A binder for the DUF2344 domain-containing protein of Caldisericum exile faces a chemically mixed site, where aromatic and aliphatic side chains lie among acidic and basic ones. It must cover the nonpolar surface without stranding polar groups away from water. The starting design is a three-helix minibinder of 63 residues. All structures here are modeled, and every effect on binding is a prediction drawn from them.

Target sequence: MRIRVNFERPYAIFYLGHLDMKTVIERGLRRTGLPLKFTEGFNKRVQLELGFPLSVGMVGEDEYFDFFLREEVDLDKIFKKLTEAFSNLLVIKRIKPLPYSARSITSFEAIFTNIVVGHLLKDVAQTDIENALSLISEKQEIIVERDGKKKDVRKFIDKLEVYNFTNPHFEILLTTLYLREGSIKMNEFESILSSLVPIEFEYVVRKNTLVIDKGRLVSPFDLNF

Starting binder: MFEKMTAEELKEALLDYQRFMYEFPEDTTEEDRREGFQAARYLRKKSPKVKREAIDEFLEEVQ

Co-folded model of the target and the binder:
Amino acid sequence: MRIRVNFERPYAIFYLGHLDMKTVIERGLRRTGLPLKFTEGFNKRVQLELGFPLSVGMVGEDEYFDFFLREEVDLDKIFKKLTEAFSNLLVIKRIKPLPYSARSITSFEAIFTNIVVGHLLKDVAQTDIENALSLISEKQEIIVERDGKKKDVRKFIDKLEVYNFTNPHFEILLTTLYLREGSIKMNEFESILSSLVPIEFEYVVRKNTLVIDKGRLVSPFDLNF
Amino acid sequence: MFEKMTAEELKEALLDYQRFMYEFPEDTTEEDRREGFQAARYLRKKSPKVKREAIDEFLEEVQ
């Protein structure tokens, strides 16, 4: 039995990296007492399919992972066990069964809707931020250095606008693309914006996750297999 | 404020924010979120090892 879980990563653990998230999920699943399926081989681990990674400093409101059971279990029992085991560590929103052969979530190209929360380092106007975002949007290419290599990240930035502003605090709506060619990292976007206006990021909230399936945008939870 | 703190002071601050946000998520304010993230950011710069200790200590408490 394969189960897709839709969950939120709350503020208490937004400091965790991807490997820490795998451990949190694995340990939480073991606490459920459900008949978990393990990987084959010498070092047996809980069989998992993790969704798109969250960076350190990101809250996630629409996150996913799949896990596997050795036998059929009532969905209401599974949901109850998950919510009891994860408590306030991960907020379990909903679950659904999938075919065992379903594609992994990360095999899809995706679009993320993010809210970037930050503050001004100097007293500048909201229009200075808006002008900086317009300059970014107008560029044909934006070159960043990642692991000693230059990479154009302009194509991974879709929508970009001021969402809210209360001096010195701002919120920016940032829609990003996760493609075969790559993606943009939040620290890269911070560096790009800070080169144009004196800002510092506080944290990022991933509000929504959609995958691209046959040219359409669909939630990972609504995929047809 | 955080830039002048020692790694151990930053660890205690980070743990306090994590515990509060875990126990009382409905009482967490925007300032708590901002300060919690800044404590973690300064701690990572000052001592990644001590930040790892803080994360491991918190996870052991709640798992």

Each round mutates the reference, meaning the best design so far.

## Round 1: L59A and V62A

When it comes to L59A and V62A, predicted binding gets much worse. In the reference, these helix 3 residues rest on the target, L59 against L16 and V24, and V62 against L89. The variant cannot be placed with confidence. Alanine is probably too short to cover this hydrophobic patch, though either truncation could be responsible.

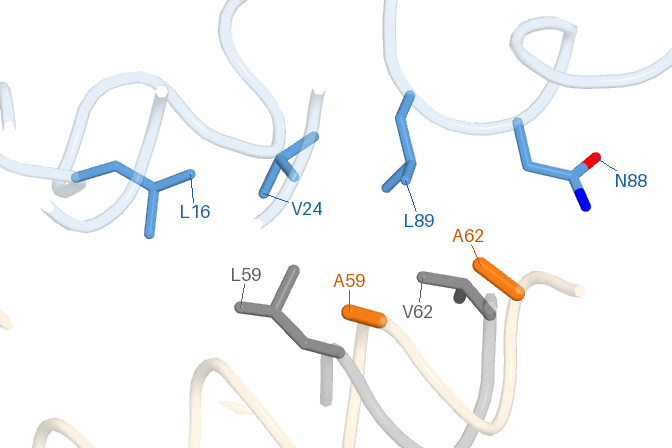
L59A and V62A near target L16, V24 and L89, with old side chains gray, new ones orange and target residues blue. These views use one predicted model apiece and draw its polar contacts as dashes; the text counts only contacts that most of the models share.

## Round 2: Y22I and Q38D

It would seem that Y22I and Q38D leave predicted affinity lower. On helix 1, I22 keeps the backbone hydrogen bond to target N88 but trades the tyrosine's packing on N88 and L89 for target A12. On helix 2, Q38 only grazes the target, and D38 makes no lasting contact. Binder L59 also leaves target L16. A branched side chain may cover the N88 loop less well than a ring.

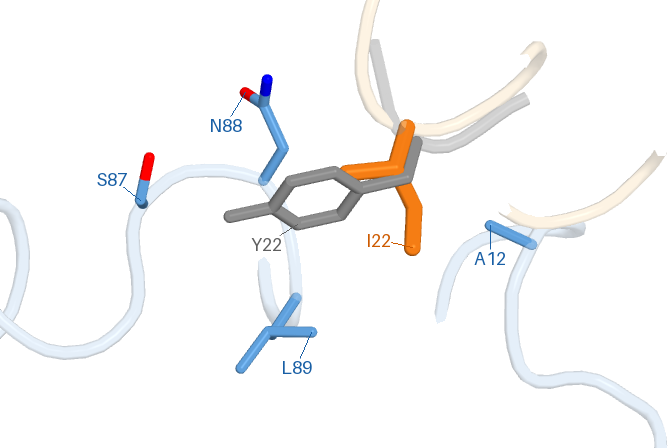
Y22I beside target A12, N88 and L89.

## Round 3: E30T and F58M

If E30T and F58M are introduced, the predicted verdict is severe impairment. E30, on helix 2, hydrogen-bonds to target Y203 despite lying near the like-charged E171. F58, on helix 3, brushes target A12, I13 and L89. The variant has no reliable binding mode, so its contacts cannot explain the loss.

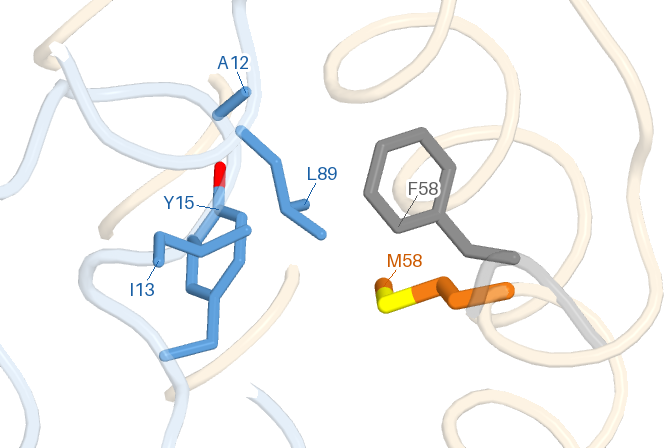
F58M, laid onto the reference pose, near target A12, I13 and L89.

## Round 4: P25Y and E30K

Relative to the reference, P25Y and E30K make a far poorer predicted binder. P25 sits in the loop after helix 1, lightly touching target N88. Lysine at binder position 30 could in principle pair with target E171, but no dependable pose emerges. Replacing proline may loosen the loop, or the glutamate may matter more than its charge suggests.

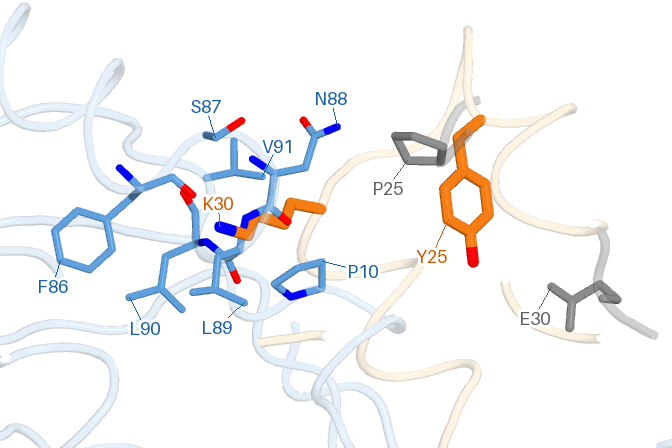
P25Y and E30K, laid onto the reference pose, with the target segment from F86 to V91.

## Round 5: K51F and Q63M

With K51F and Q63M, modeled binding gets better. On helix 3, K51 only skims target Y15, whereas F51 packs against it. At the binder's C terminus, M63 retains the glutamine's contacts with target R27 and L89 and exchanges packing on R31 for V24. Both mutations put nonpolar side chains against hydrophobic surface, which plausibly explains their joint gain. Both are carried forward.

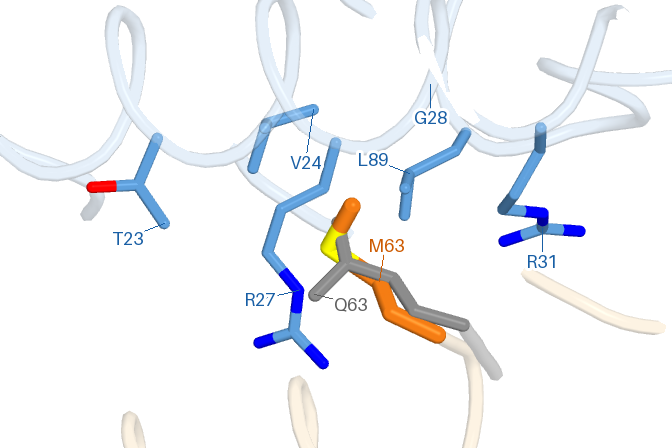
Q63M among target V24, R27, R31 and L89.

## Round 6: A40G and R41K

A40G and R41K appear to leave predicted affinity higher. On helix 2, A40 has no stable contact by now, and G40 just reaches target Y15. K41 keeps the arginine's salt bridge to target E200, gives up E190 and F201, and hydrogen-bonds to Y15 through its backbone. Binder F37 gains packing and a backbone hydrogen bond with Y15 as well. The smaller residues may let the helix settle around this tyrosine, and the pair joins the reference.

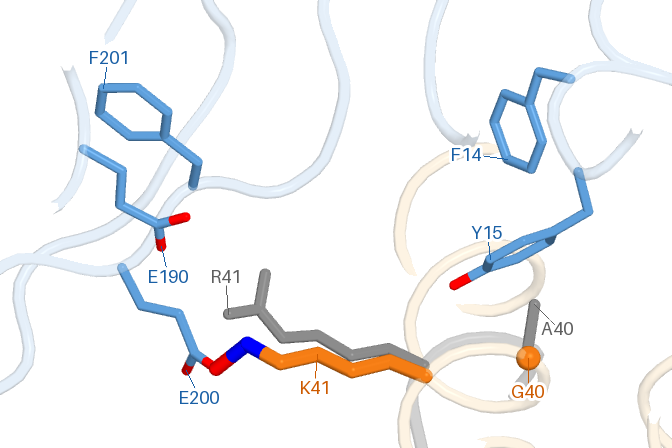
A40G and R41K near target Y15, E190 and E200.

## Round 7: Y22F and E30M

If Y22F and E30M are introduced, binding is expected to suffer. F22 reproduces the tyrosine's contacts with target N88 and L89. M30 removes the like-charge pairing with target E171 but loses the hydrogen bond to Y203 and makes only glancing contact. The visible loss is thus at position 30, although the missing hydroxyl at 22 may also count. The reference stands.

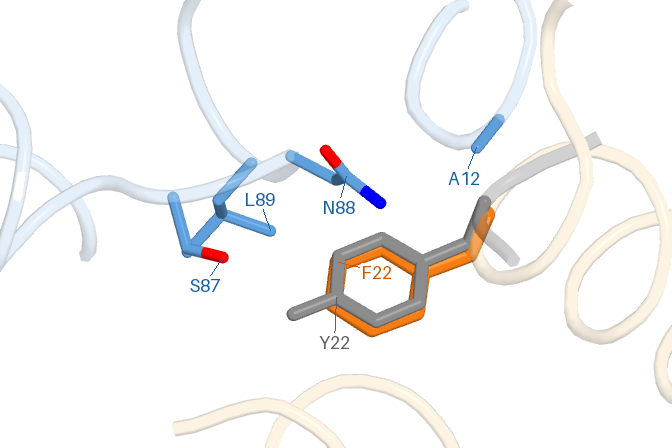
Y22F beside target N88 and L89.

## Round 8: L14I and G40Y

Against the reference, L14I and G40Y give a poorer predicted binder. On helix 1, L14 packs on target Y15, a contact that I14 fails to hold. Y40 reaches target Y15 and V56, but binder F37 loses both its packing and its backbone hydrogen bond with Y15. The added ring may displace a better arrangement.

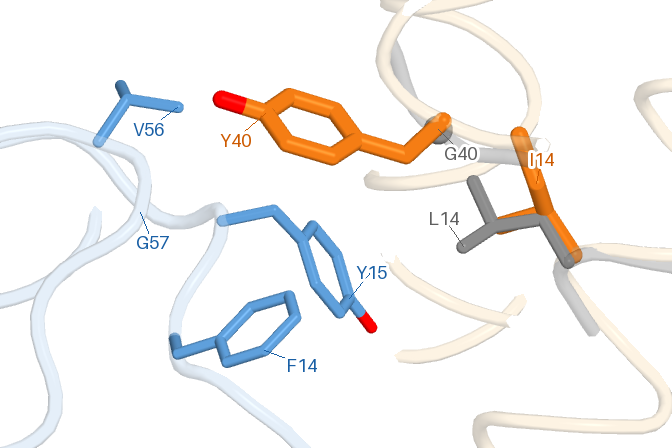
L14I and G40Y around target Y15 and V56.

## Round 9: R34N and I55V

As for R34N and I55V, computed binding gets much worse. R34, on helix 2, lies along target H169 and E202, while the shorter N34 reaches only E202 and offers no positive charge to this acidic region. On helix 3, I55 lightly touches target Y15, L16 and D20, and V55 falls short of Y15. Lost reach and charge may contribute, but the contact changes are modest for so large a drop.

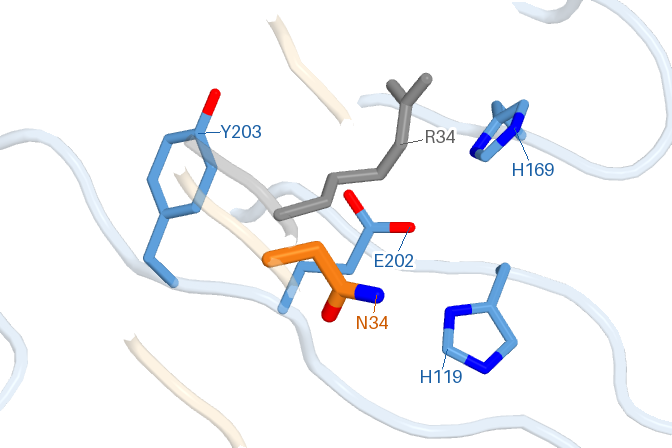
R34N near target H169 and E202.

## Round 10: K41E and F51H

It would seem that K41E and F51H leave predicted affinity far lower. E41 forfeits the salt bridge to target E200, which it would now tend to repel, along with the backbone hydrogen bond to Y15. The smaller, more polar H51 scarcely meets target Y15. A new salt bridge from binder E60 to target R27 evidently does not compensate.

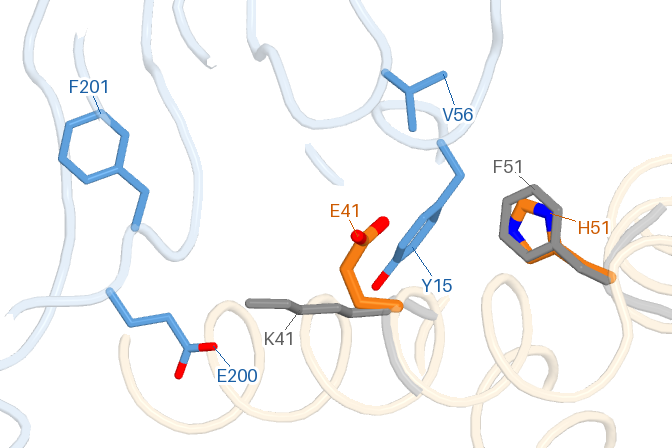
K41E and F51H with target Y15, V56 and E200.

## Round 11: G36Q and F37N

If G36Q and F37N are introduced, the modeled result is a large impairment. F37, on helix 2, nestles among target F14, Y15, G57, E202 and Y203. N37 adds hydrogen bonds to Y15 and the E202 backbone but packs only on E202. Q36, replacing a glycine with little contact, meets target F14 and bonds to the Y11 backbone. These polar bonds, which compete with water, probably cannot repay the lost aromatic packing.

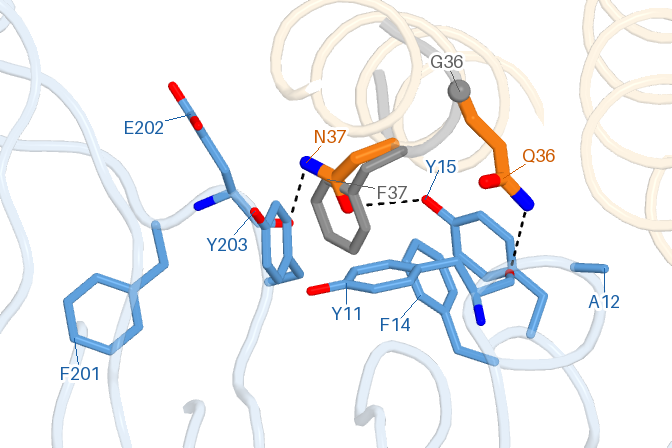
G36Q and F37N among target Y11, F14, Y15, E202 and Y203.

## Round 12: F51V and L59Q

Compared with the reference, F51V and L59Q make a much weaker predicted binder. V51 hardly reaches target Y15. Q59 leaves target L16 for V24, R27 and L89, hydrogen-bonding to the V24 backbone. The whole pose shifts, and binder Y22 loses its bond to target N88 and its packing on L89. The hydrophobic side chains of helix 3 may therefore help position the entire binder.

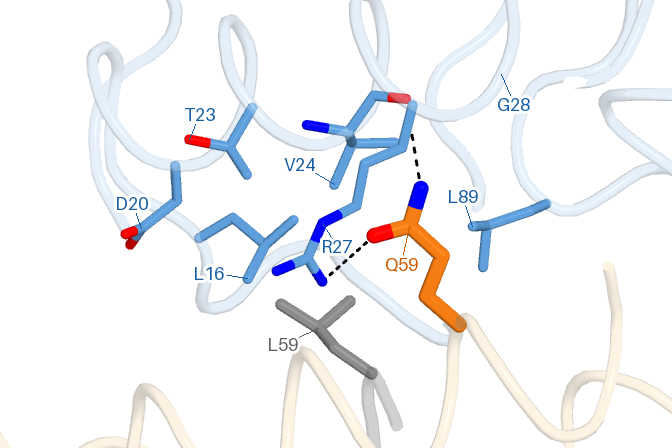
L59Q near target L16, V24, R27 and L89.

## Round 13: L14Y and L59F

When it comes to L14Y and L59F, predicted binding gets worse. Y14 packs on target Y15 as the leucine does, and F59 keeps target L16 while extending to D20 and V24. The contacts alone do not explain the decline. Larger rings may fit awkwardly, or F59 may shield the D20 carboxylate from water.

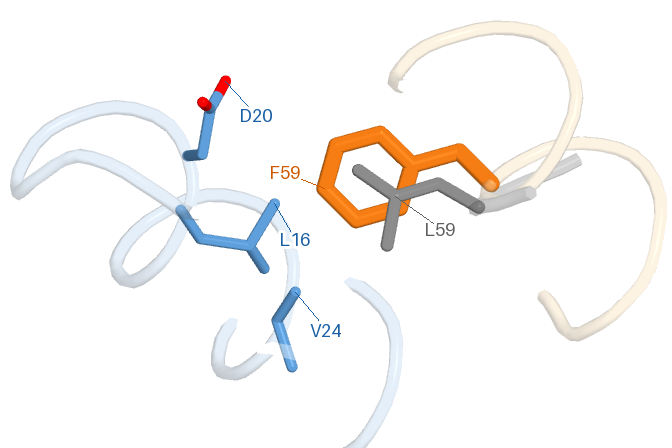
L59F against target L16, D20 and V24.

## Round 14: R33H and G36A

R33H and G36A seem to leave computed affinity higher. On helix 2, H33 packs on target Y11 and Y203 as the arginine does, and A36, like glycine, only brushes target F14 and Y15. Binder F58 gains packing on target A12, while binder E30 loses its bond to Y203. The cause is not clear from these contacts, though alanine may stiffen the helix and histidine may suit the neighboring tyrosines. Both mutations are retained.

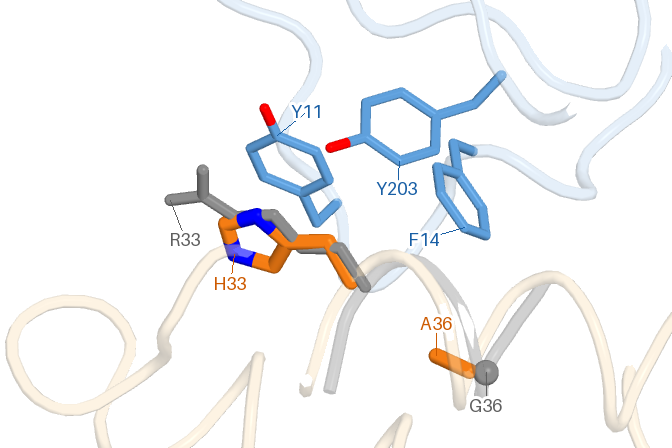
R33H and G36A beside target Y11, F14 and Y203.

## Round 15: E23T and I55R

If E23T and I55R are introduced, the prediction is a steep loss of binding. At the end of helix 1, either residue at position 23 only grazes target N88. R55 forms a salt bridge with target D20, but binder R52 loses its own. The bridge merely changes hands, and a charge next to target Y15 and L16 is probably costly.

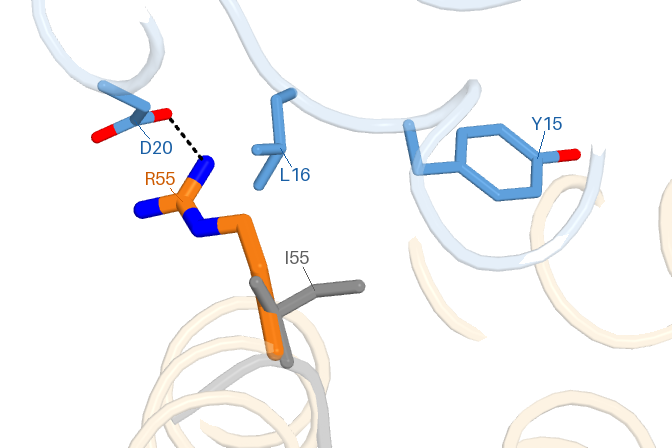
I55R near target Y15, L16 and D20.

## Round 16: E23D and F51Y

Relative to the reference, E23D and F51Y yield a far poorer predicted binder. D23 remains marginal to target N88. Y51 hydrogen-bonds to the backbone of target Y15 instead of packing on that residue. Binder F37 and K41 both lose their backbone bonds to Y15, and F37 its packing there. The added hydroxyl may disrupt this arrangement, although D23 could share the blame.

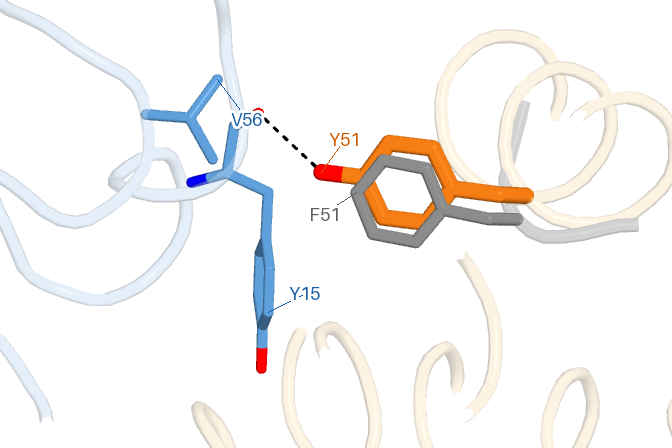
F51Y beside target Y15 and V56.

## What the target asks of a binder

The best design is the round 14 reference, carrying R33H, G36A, A40G, R41K, K51F and Q63M. It is predicted to bind far better than the start, with a confidently modeled interface.

Final binder: MFEKMTAEELKEALLDYQRFMYEFPEDTTEEDHREAFQAGKYLRKKSPKVFREAIDEFLEEVM

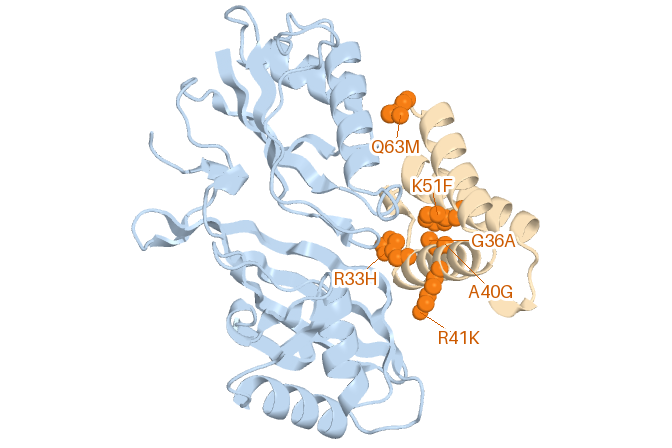
The final complex, with the target pale blue, the binder pale orange and the changed side chains as orange spheres.

Because the mutations come in pairs, preferences at single positions remain inferences. Above all, the predictions favor enclosing target Y15 with nonpolar side chains: leucine at binder position 14 and phenylalanine at 37 and 51, with small residues at 36 and 40. They also favor L59, V62 and M63 over the target's L16, V24 and L89 patch. Binder Y22 covers target N88 and L89, while binder M21, H33 and F58 cover the target's Y11 and A12 loop.

Around this core, the models prefer positive charge facing the target's acids, with binder K41 at E200, R52 at D20 and R34 along H169 and E202. Binder E30 is worth keeping despite its acidic neighbor, since every pair that replaces it fares worse. The changes to avoid are shortening the hydrophobic side chains, adding bulk at binder position 40 or 59, placing an acid at 41, and trading nonpolar contact at 37, 51, 55 or 59 for a hydrogen bond or salt bridge.